Changes to a minibinder against a Burkholderiales ANTAR domain-containing protein

The target was an ANTAR domain-containing protein from Burkholderiales, possibly just one domain of the full protein. The site ran along a long helix, rich in leucine and charged residues, and continued onto a neighboring strand with its flanking loops and helices.

Target sequence: MRILVVNDEAQLAEALREGLADAGYTVVATVPADLRLPERVAELAPDLIVIDEDSAGRDILEHVCVATQDAPRAIVMFTQDRSTDRMQRAIAAGVSGYVVAGLAADRVQPVLDVALARFRIEQDLRAQLAEARTRLEDRKVLDRAKVLLMSRQGLSEDDAHRRMRRIAMDRNMKLVDVARRLIDAADLLG

Starting binder: MEREFSRELFVKLIELALEAFPDLTPEELREAAEEVFEAREGSSFYELLAPDKDGEIVYFPFR

The two are predicted to dock like this:
């Protein structure tokens, strides 16, 4: 597991440093939250980002969220802020784990492992939903193309479907891509 | 318990779909969420929660 630590101070909390070392994780860098953070995240490609925030209230999390906007990563925030409002804003910003107060070194590994696992489950759900949406869109495109062939060439639904399959096979194309071209051609001809 | 996990998963799928695909109608959102829900029914989804210990507060949200 490749970890990027984002910290305002030059020094990581001792329990966090010790817990990361004991777990055998690869800390690829420890960096401040600054304008170069997006570049560093892209270059380092960490699996998980650890925010070690002191109680000072700088919004390191906002910088990390901007830096991960296009490529989501698991984010675990270590903070001293016990307020429910801060926790709720961190959750809304998309953290995978929010840790308040001292964490014993031997608990660092199980906390980070759970956070990464939950993040991976959520990303898998999002990917499955994207696939389901694509199948819904493809069905609509195929149905519209069949209606065009039925109306313009006087074909039955079965014959329209077979014609589209024939075209796809003859041109080495996906069926849905044939359907899209038929729709585009119909739109151009008005 | 199983019903609670199933309800939480379905609600989470609706929330994720609404966030990711705001252009879908309510019916389309439900249809996409149901497809994924049915594929994952019976999966052990929520067993990874870390315990709270010694003044630490650990939250594992779905976002």

Every structure and outcome here was computed, and none rests on a binding measurement. Each round changed the best design so far, called the baseline, and was compared with it. Residues numbered up to 63 below belong to the binder, and all higher numbers to the target.

Round 1. R40→N. In the binder's second helix, R40 had formed a salt bridge with the target's D124 and lain against L125 and Q128. The change was predicted to stabilize the complex greatly and entered the baseline. N40 gave up the salt bridge and hydrogen-bonded to Q128, while the binder's tail lost some contact with R118. A short, neutral amide may have suited this spot better than a long cation facing an arginine-rich helix, although the contacts alone did not explain so large a gain.

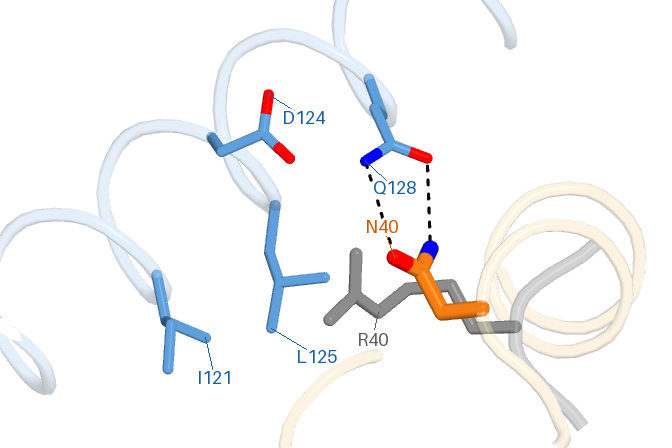
R40→N near target I121, D124, L125 and Q128, with the old side chain gray, the new one orange and target residues blue. In every panel, a dashed line is a polar contact in that particular model; the discussion ignores those that don't recur across predictions.

Round 2. A17→P + F45→W + F60→Q + P61→R. A17, in the first helix, had touched L129. In the loops, F45 had rested on I121, F60 on V114, A115 and R118, and P61 on S96. This design came out far behind in the prediction and was dropped. No reliable pose emerged. Proline could have disrupted the helix, and glutamine could have left a nonpolar patch poorly covered, but neither effect was isolated.

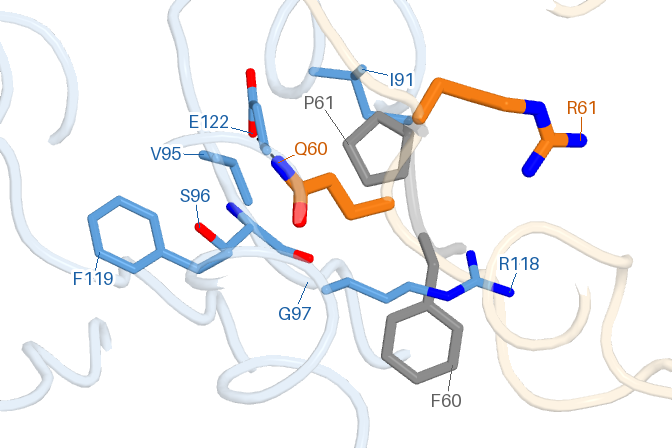
F60→Q and P61→R with target I91, V95, S96, G97, R118, F119 and E122.

Round 3. E31→Q + N40→D + L49→A + F62→N. E31, in the second helix, had paired with R139, and N40 had hydrogen-bonded to Q128. The loop residues L49 and F62 had only grazed V114 and R118, respectively. Predicted binding was sharply reduced, and the baseline stood. The binder could not be placed with confidence. Neutralizing E31 and putting an acid near the target's D124 were both plausible costs.

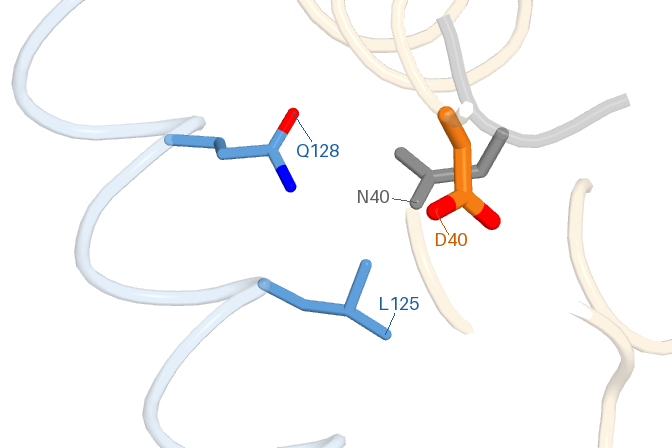
N40→D beside target L125 and Q128.

Round 4. F21→Y + E28→M + L48→I + E56→D. F21, just past the first helix, had covered L129, A130 and R133, while E28 in the second helix had touched L136 and paired with K140. Further along, L48 had contacted A117, and E56 had lain on L103 and paired with R107. The set was predicted to weaken binding and was not kept. Y21 retained the same partners, and I48 moved to R118 and I121. M28 still lay against K140 but had no charge to offer it, and the shorter D56 hardly reached R107. The binder's D23 also lost its salt bridge to R133, so weaker charge pairing was a likely cause.

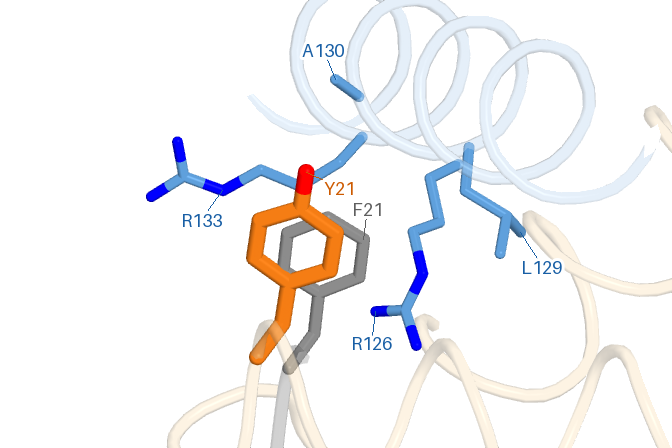
F21→Y among target R126, L129, A130 and R133.

Round 5. L24→Y. From the loop between the binder's helices, L24 had leaned on R133. The change was expected to hurt badly, so leucine stayed. Y24 kept that packing and hydrogen-bonded to both the side chain and backbone of R133. Elsewhere, the L49 backbone gained a bond to R118, while L9 left L125 and P61 left S96. The ring may have altered how the binder sat, but these contacts did not account for the size of the loss.

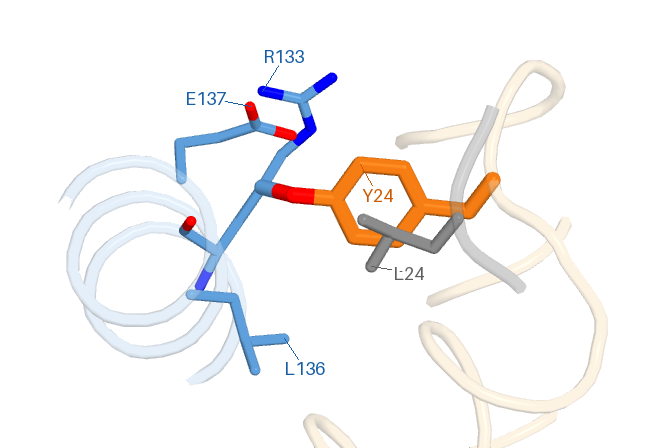
L24→Y with target R133, L136 and E137.

Round 6. E19→F. E19, in the first helix, had made a salt bridge with R126. Phenylalanine was predicted to destabilize the complex and was not adopted. It found no lasting partner, and the pose shifted. L48 and L49 settled on I121, but the binder's strand lost the I57 backbone bond to V100 and the V58 contact with V99. Leaving R126 without an acidic partner probably contributed.

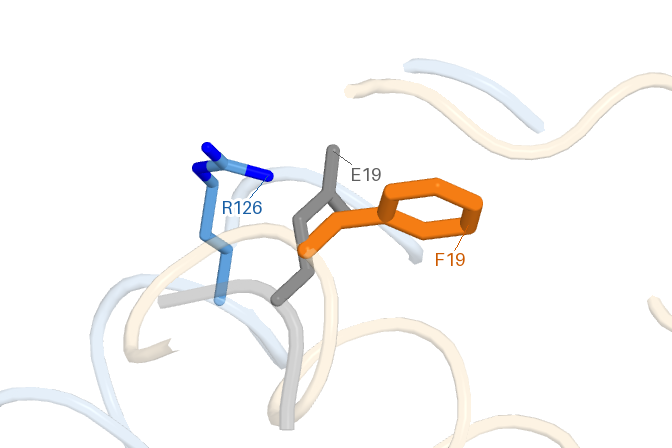
E19→F near target R126.

Round 7. L13→M + A17→S + F45→M + L48→K. L13 had packed against L125 and L129, A17 against L129, F45 against I121 and L48 against A117. The prediction put this design well behind the baseline, and it was discarded. It yielded no trustworthy pose. Every change altered a nonpolar contact, and serine and lysine brought polar groups to them, which may have eroded the hydrophobic center of the interface.

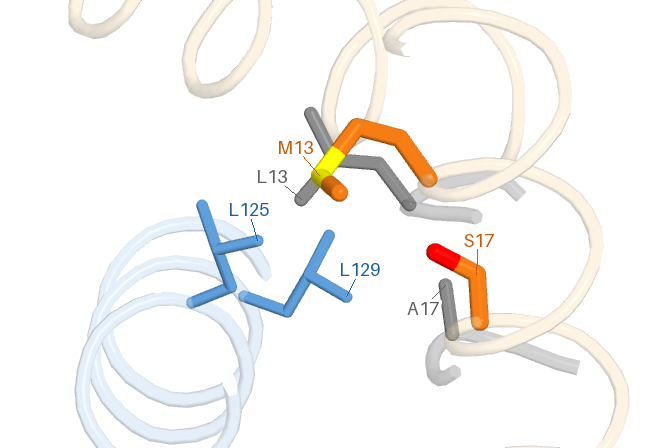
L13→M and A17→S facing target L125 and L129.

Round 8. A32→I. A32, in the second helix, had only brushed L129 and A132. Predicted binding was improved, and isoleucine was carried forward. I32 packed against both residues and also reached R133 and L136. The larger, branched side chain apparently filled space that alanine had left open along the target helix.

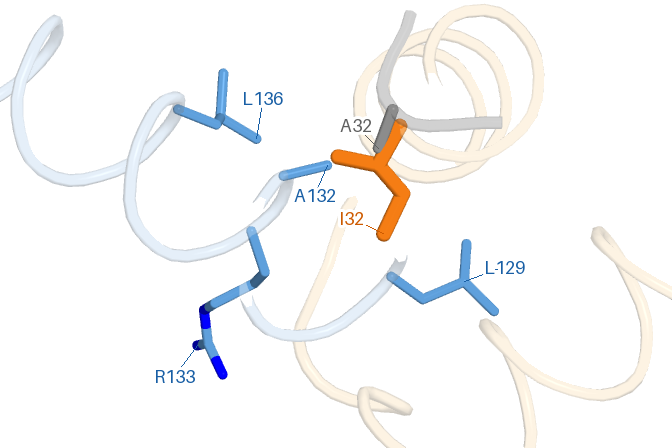
A32→I among target L129, A132, R133 and L136.

Round 9. K12→Y. In this baseline, K12 of the first helix had made only faint contact with E122. Predicted binding was essentially unchanged, and lysine was retained. Y12 hydrogen-bonded to E122 and lay against it and L125. The L49 backbone gained a bond to R118, while E56 lost one to the backbone of A104. The gains and losses may have canceled.

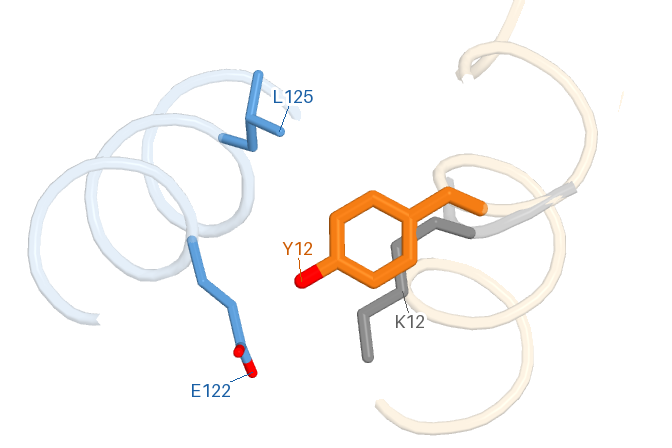
K12→Y beside target E122 and L125.

Round 10. E19→F + A20→E + F37→A + R63→Q. E19 had paired with R126. Its neighbor A20, F37 in the second helix and the terminal R63 had made no persistent target contact. Together the changes were predicted to strengthen binding, and all entered the baseline. E20 took over the salt bridge to R126, which F19 merely skimmed. A37 stayed clear of the target, and Q63 grazed R118. N40 and F45 gained packing on L125, and the F45 backbone bonded to R118, although E56 lost its bond to A104. Comparison with round 6 suggested that F19 was tolerable once another acid served R126, but the gain could not be assigned to any single change.

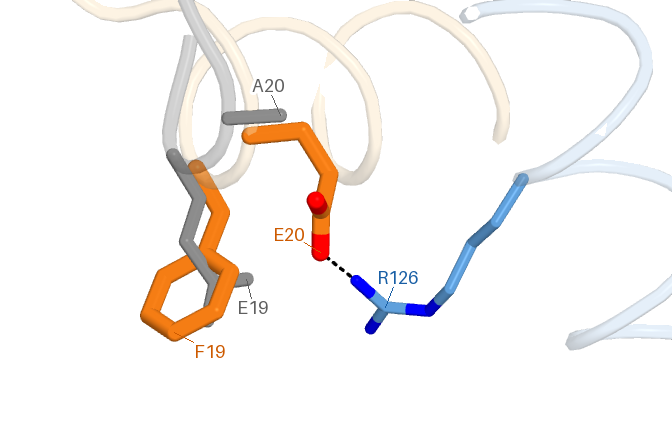
E19→F and A20→E around target R126.

Round 11. E31→Y + Y46→E + Y59→N + F60→A. E31 had paired with R139, and the backbone of loop residue Y46 had bonded to R118. Y59, on the binder's strand, had packed on M87 and Y98 and formed a backbone pairing with Y98. F60 had covered V114, A115 and R118. The combination was expected to hurt and was set aside. Y31 packed on L136 and R139 and hydrogen-bonded to the latter, but E46 lost touch with the target. The pose shifted, leaving N59 and A60 with only glancing contacts. Removing the aromatic rings probably loosened this end of the interface, despite a new salt bridge from D54 to R107.

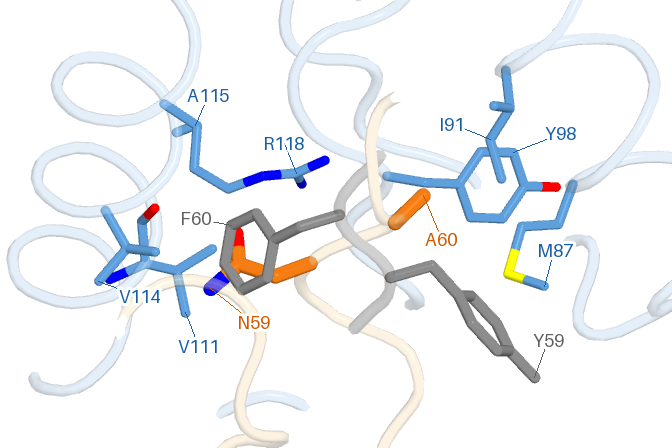
Y59→N and F60→A with target M87, I91, Y98, V111, V114, A115 and R118.

Round 12. D23→N + E35→N + E56→D + F62→Y. D23, between the helices, had paired with R133, and E35, in the second helix, had touched A132 and paired with R135. E56 had engaged L103 and R107, and F62 had rested on E122. These changes came out behind in the prediction, leaving the baseline intact. N23, N35 and Y62 held no stable contacts, and D56 lay against I91, away from R107. The F45 and Y46 backbones also let go of R118. As in round 4, lost salt bridges offered a likely explanation.

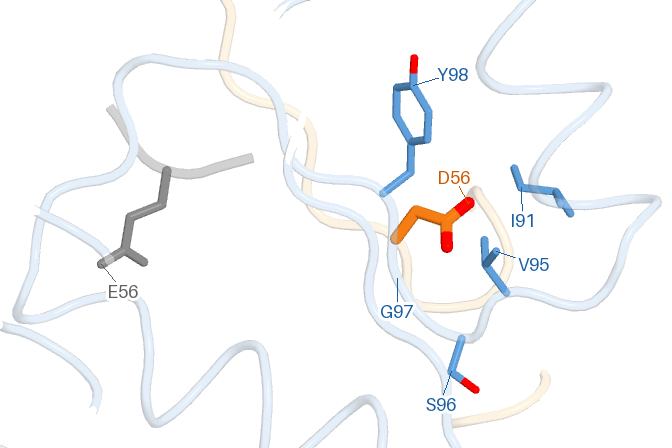
E56→D with target I91, V95, S96, G97 and Y98, the old binder superimposed on the new pose.

Round 13. L24→Y. The change from round 5 was made on the newer baseline, where L24 still leaned on R133. This time it was predicted neither to help nor to hurt appreciably, and it was not kept. Y24 spread over R133, L136 and E137 and hydrogen-bonded to E137, but D23 lost its salt bridge to R133. The effect of tyrosine seemed to depend on the surrounding design, and its extra contacts brought no predicted benefit in either setting.

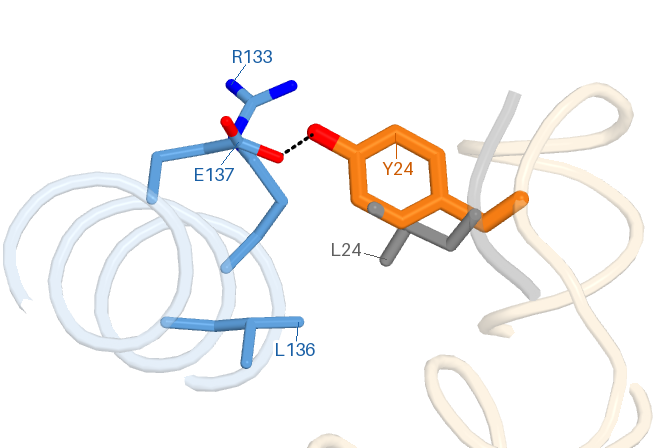
L24→Y on the newer baseline, with target R133, L136 and E137.

Round 14. I57→V. I57, on the binder's strand, had packed against V100 and hydrogen-bonded to it backbone to backbone. Predicted binding was reduced, so isoleucine remained. V57 lost both interactions and only brushed Y98 and V99. R118 gained a bond from the F60 backbone but lost those from F45 and Y46. Isoleucine's extra carbon may have helped hold the strand in position for pairing.

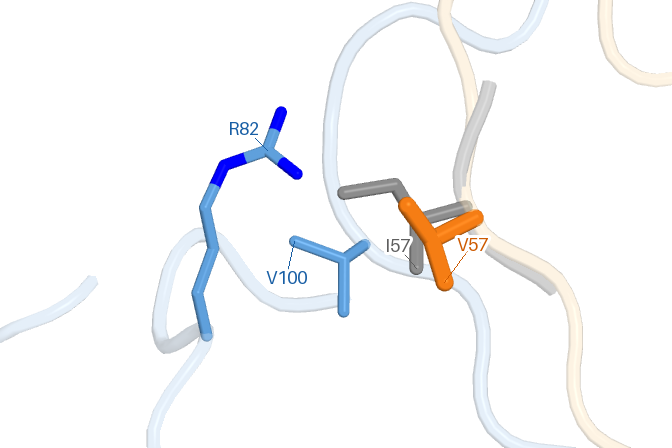
I57→V near target R82 and V100.

Round 15. L9→N + L13→M + E20→Q + E28→Q. In the first helix, L9 had lightly touched L125, L13 had packed on L125 and L129, and E20 had paired with R126. E28 had contacted L136 and paired with K140. The set was predicted to destabilize the complex severely and was dropped. N9 made no lasting contact, and M13 kept L125 but lost L129. Q20 packed on R126 and bonded to its backbone, and Q28 kept only L136, so neither salt bridge survived. Thinner packing and lost charge pairs probably acted together.

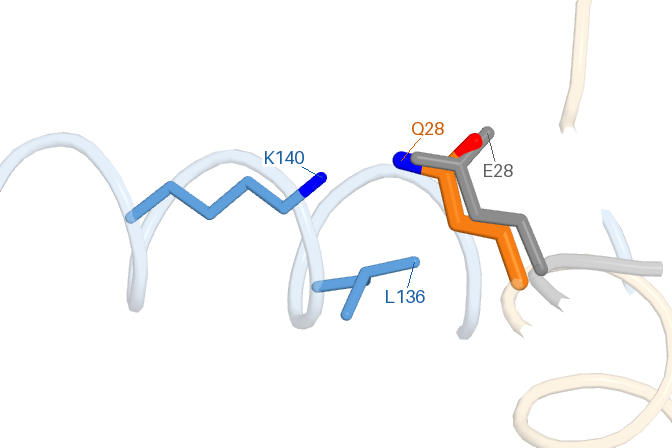
E28→Q beside target L136 and K140.

The best design was the one from round 10, carrying E19→F + A20→E + A32→I + F37→A + R40→N + R63→Q. It came out far ahead of the start in the prediction, with a confidently modelled interface.

Final binder: MEREFSRELFVKLIELALFEFPDLTPEELREIAEEVAEANEGSSFYELLAPDKDGEIVYFPFQ

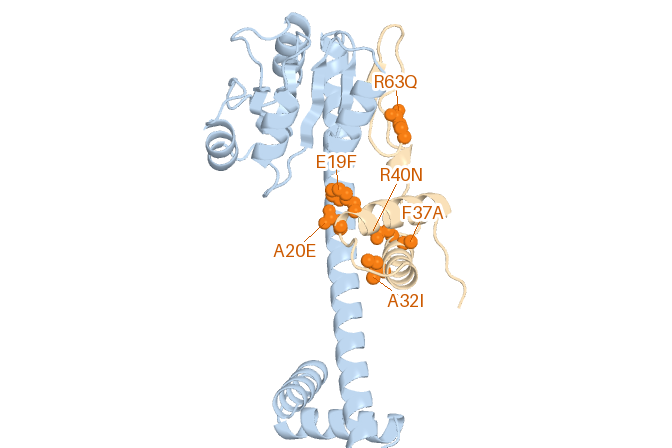
The whole final complex, with the target pale blue, the binder pale orange and side chains that differ from the start as orange spheres.

The predictions favored nonpolar cover along the target's long helix. Binder L13, L16, A17, F21, I32 and V36 surrounded L129, and F45 lay on I121 and L125. Single changes supported isoleucine over alanine at position 32 and asparagine over arginine at position 40, beside Q128. Around this core, the predictions favored acids facing the target's basic residues: E20 to R126, D23 to R133, E28 to K140, E31 to R139, E35 to R135 and E56 to R107. That evidence came mostly from combined changes.

At the other end, the favored design paired its strand with the target's Y98 and V100, using isoleucine at 57 and aromatic rings at 59 and 60, while loop backbones bonded to R118. The predictions argued against shortening I57, leaving R126 without an acid, and combinations that stripped charge pairs or disturbed the nonpolar contacts. Tyrosine at position 12 or 24 added hydrogen bonds without improving predicted binding.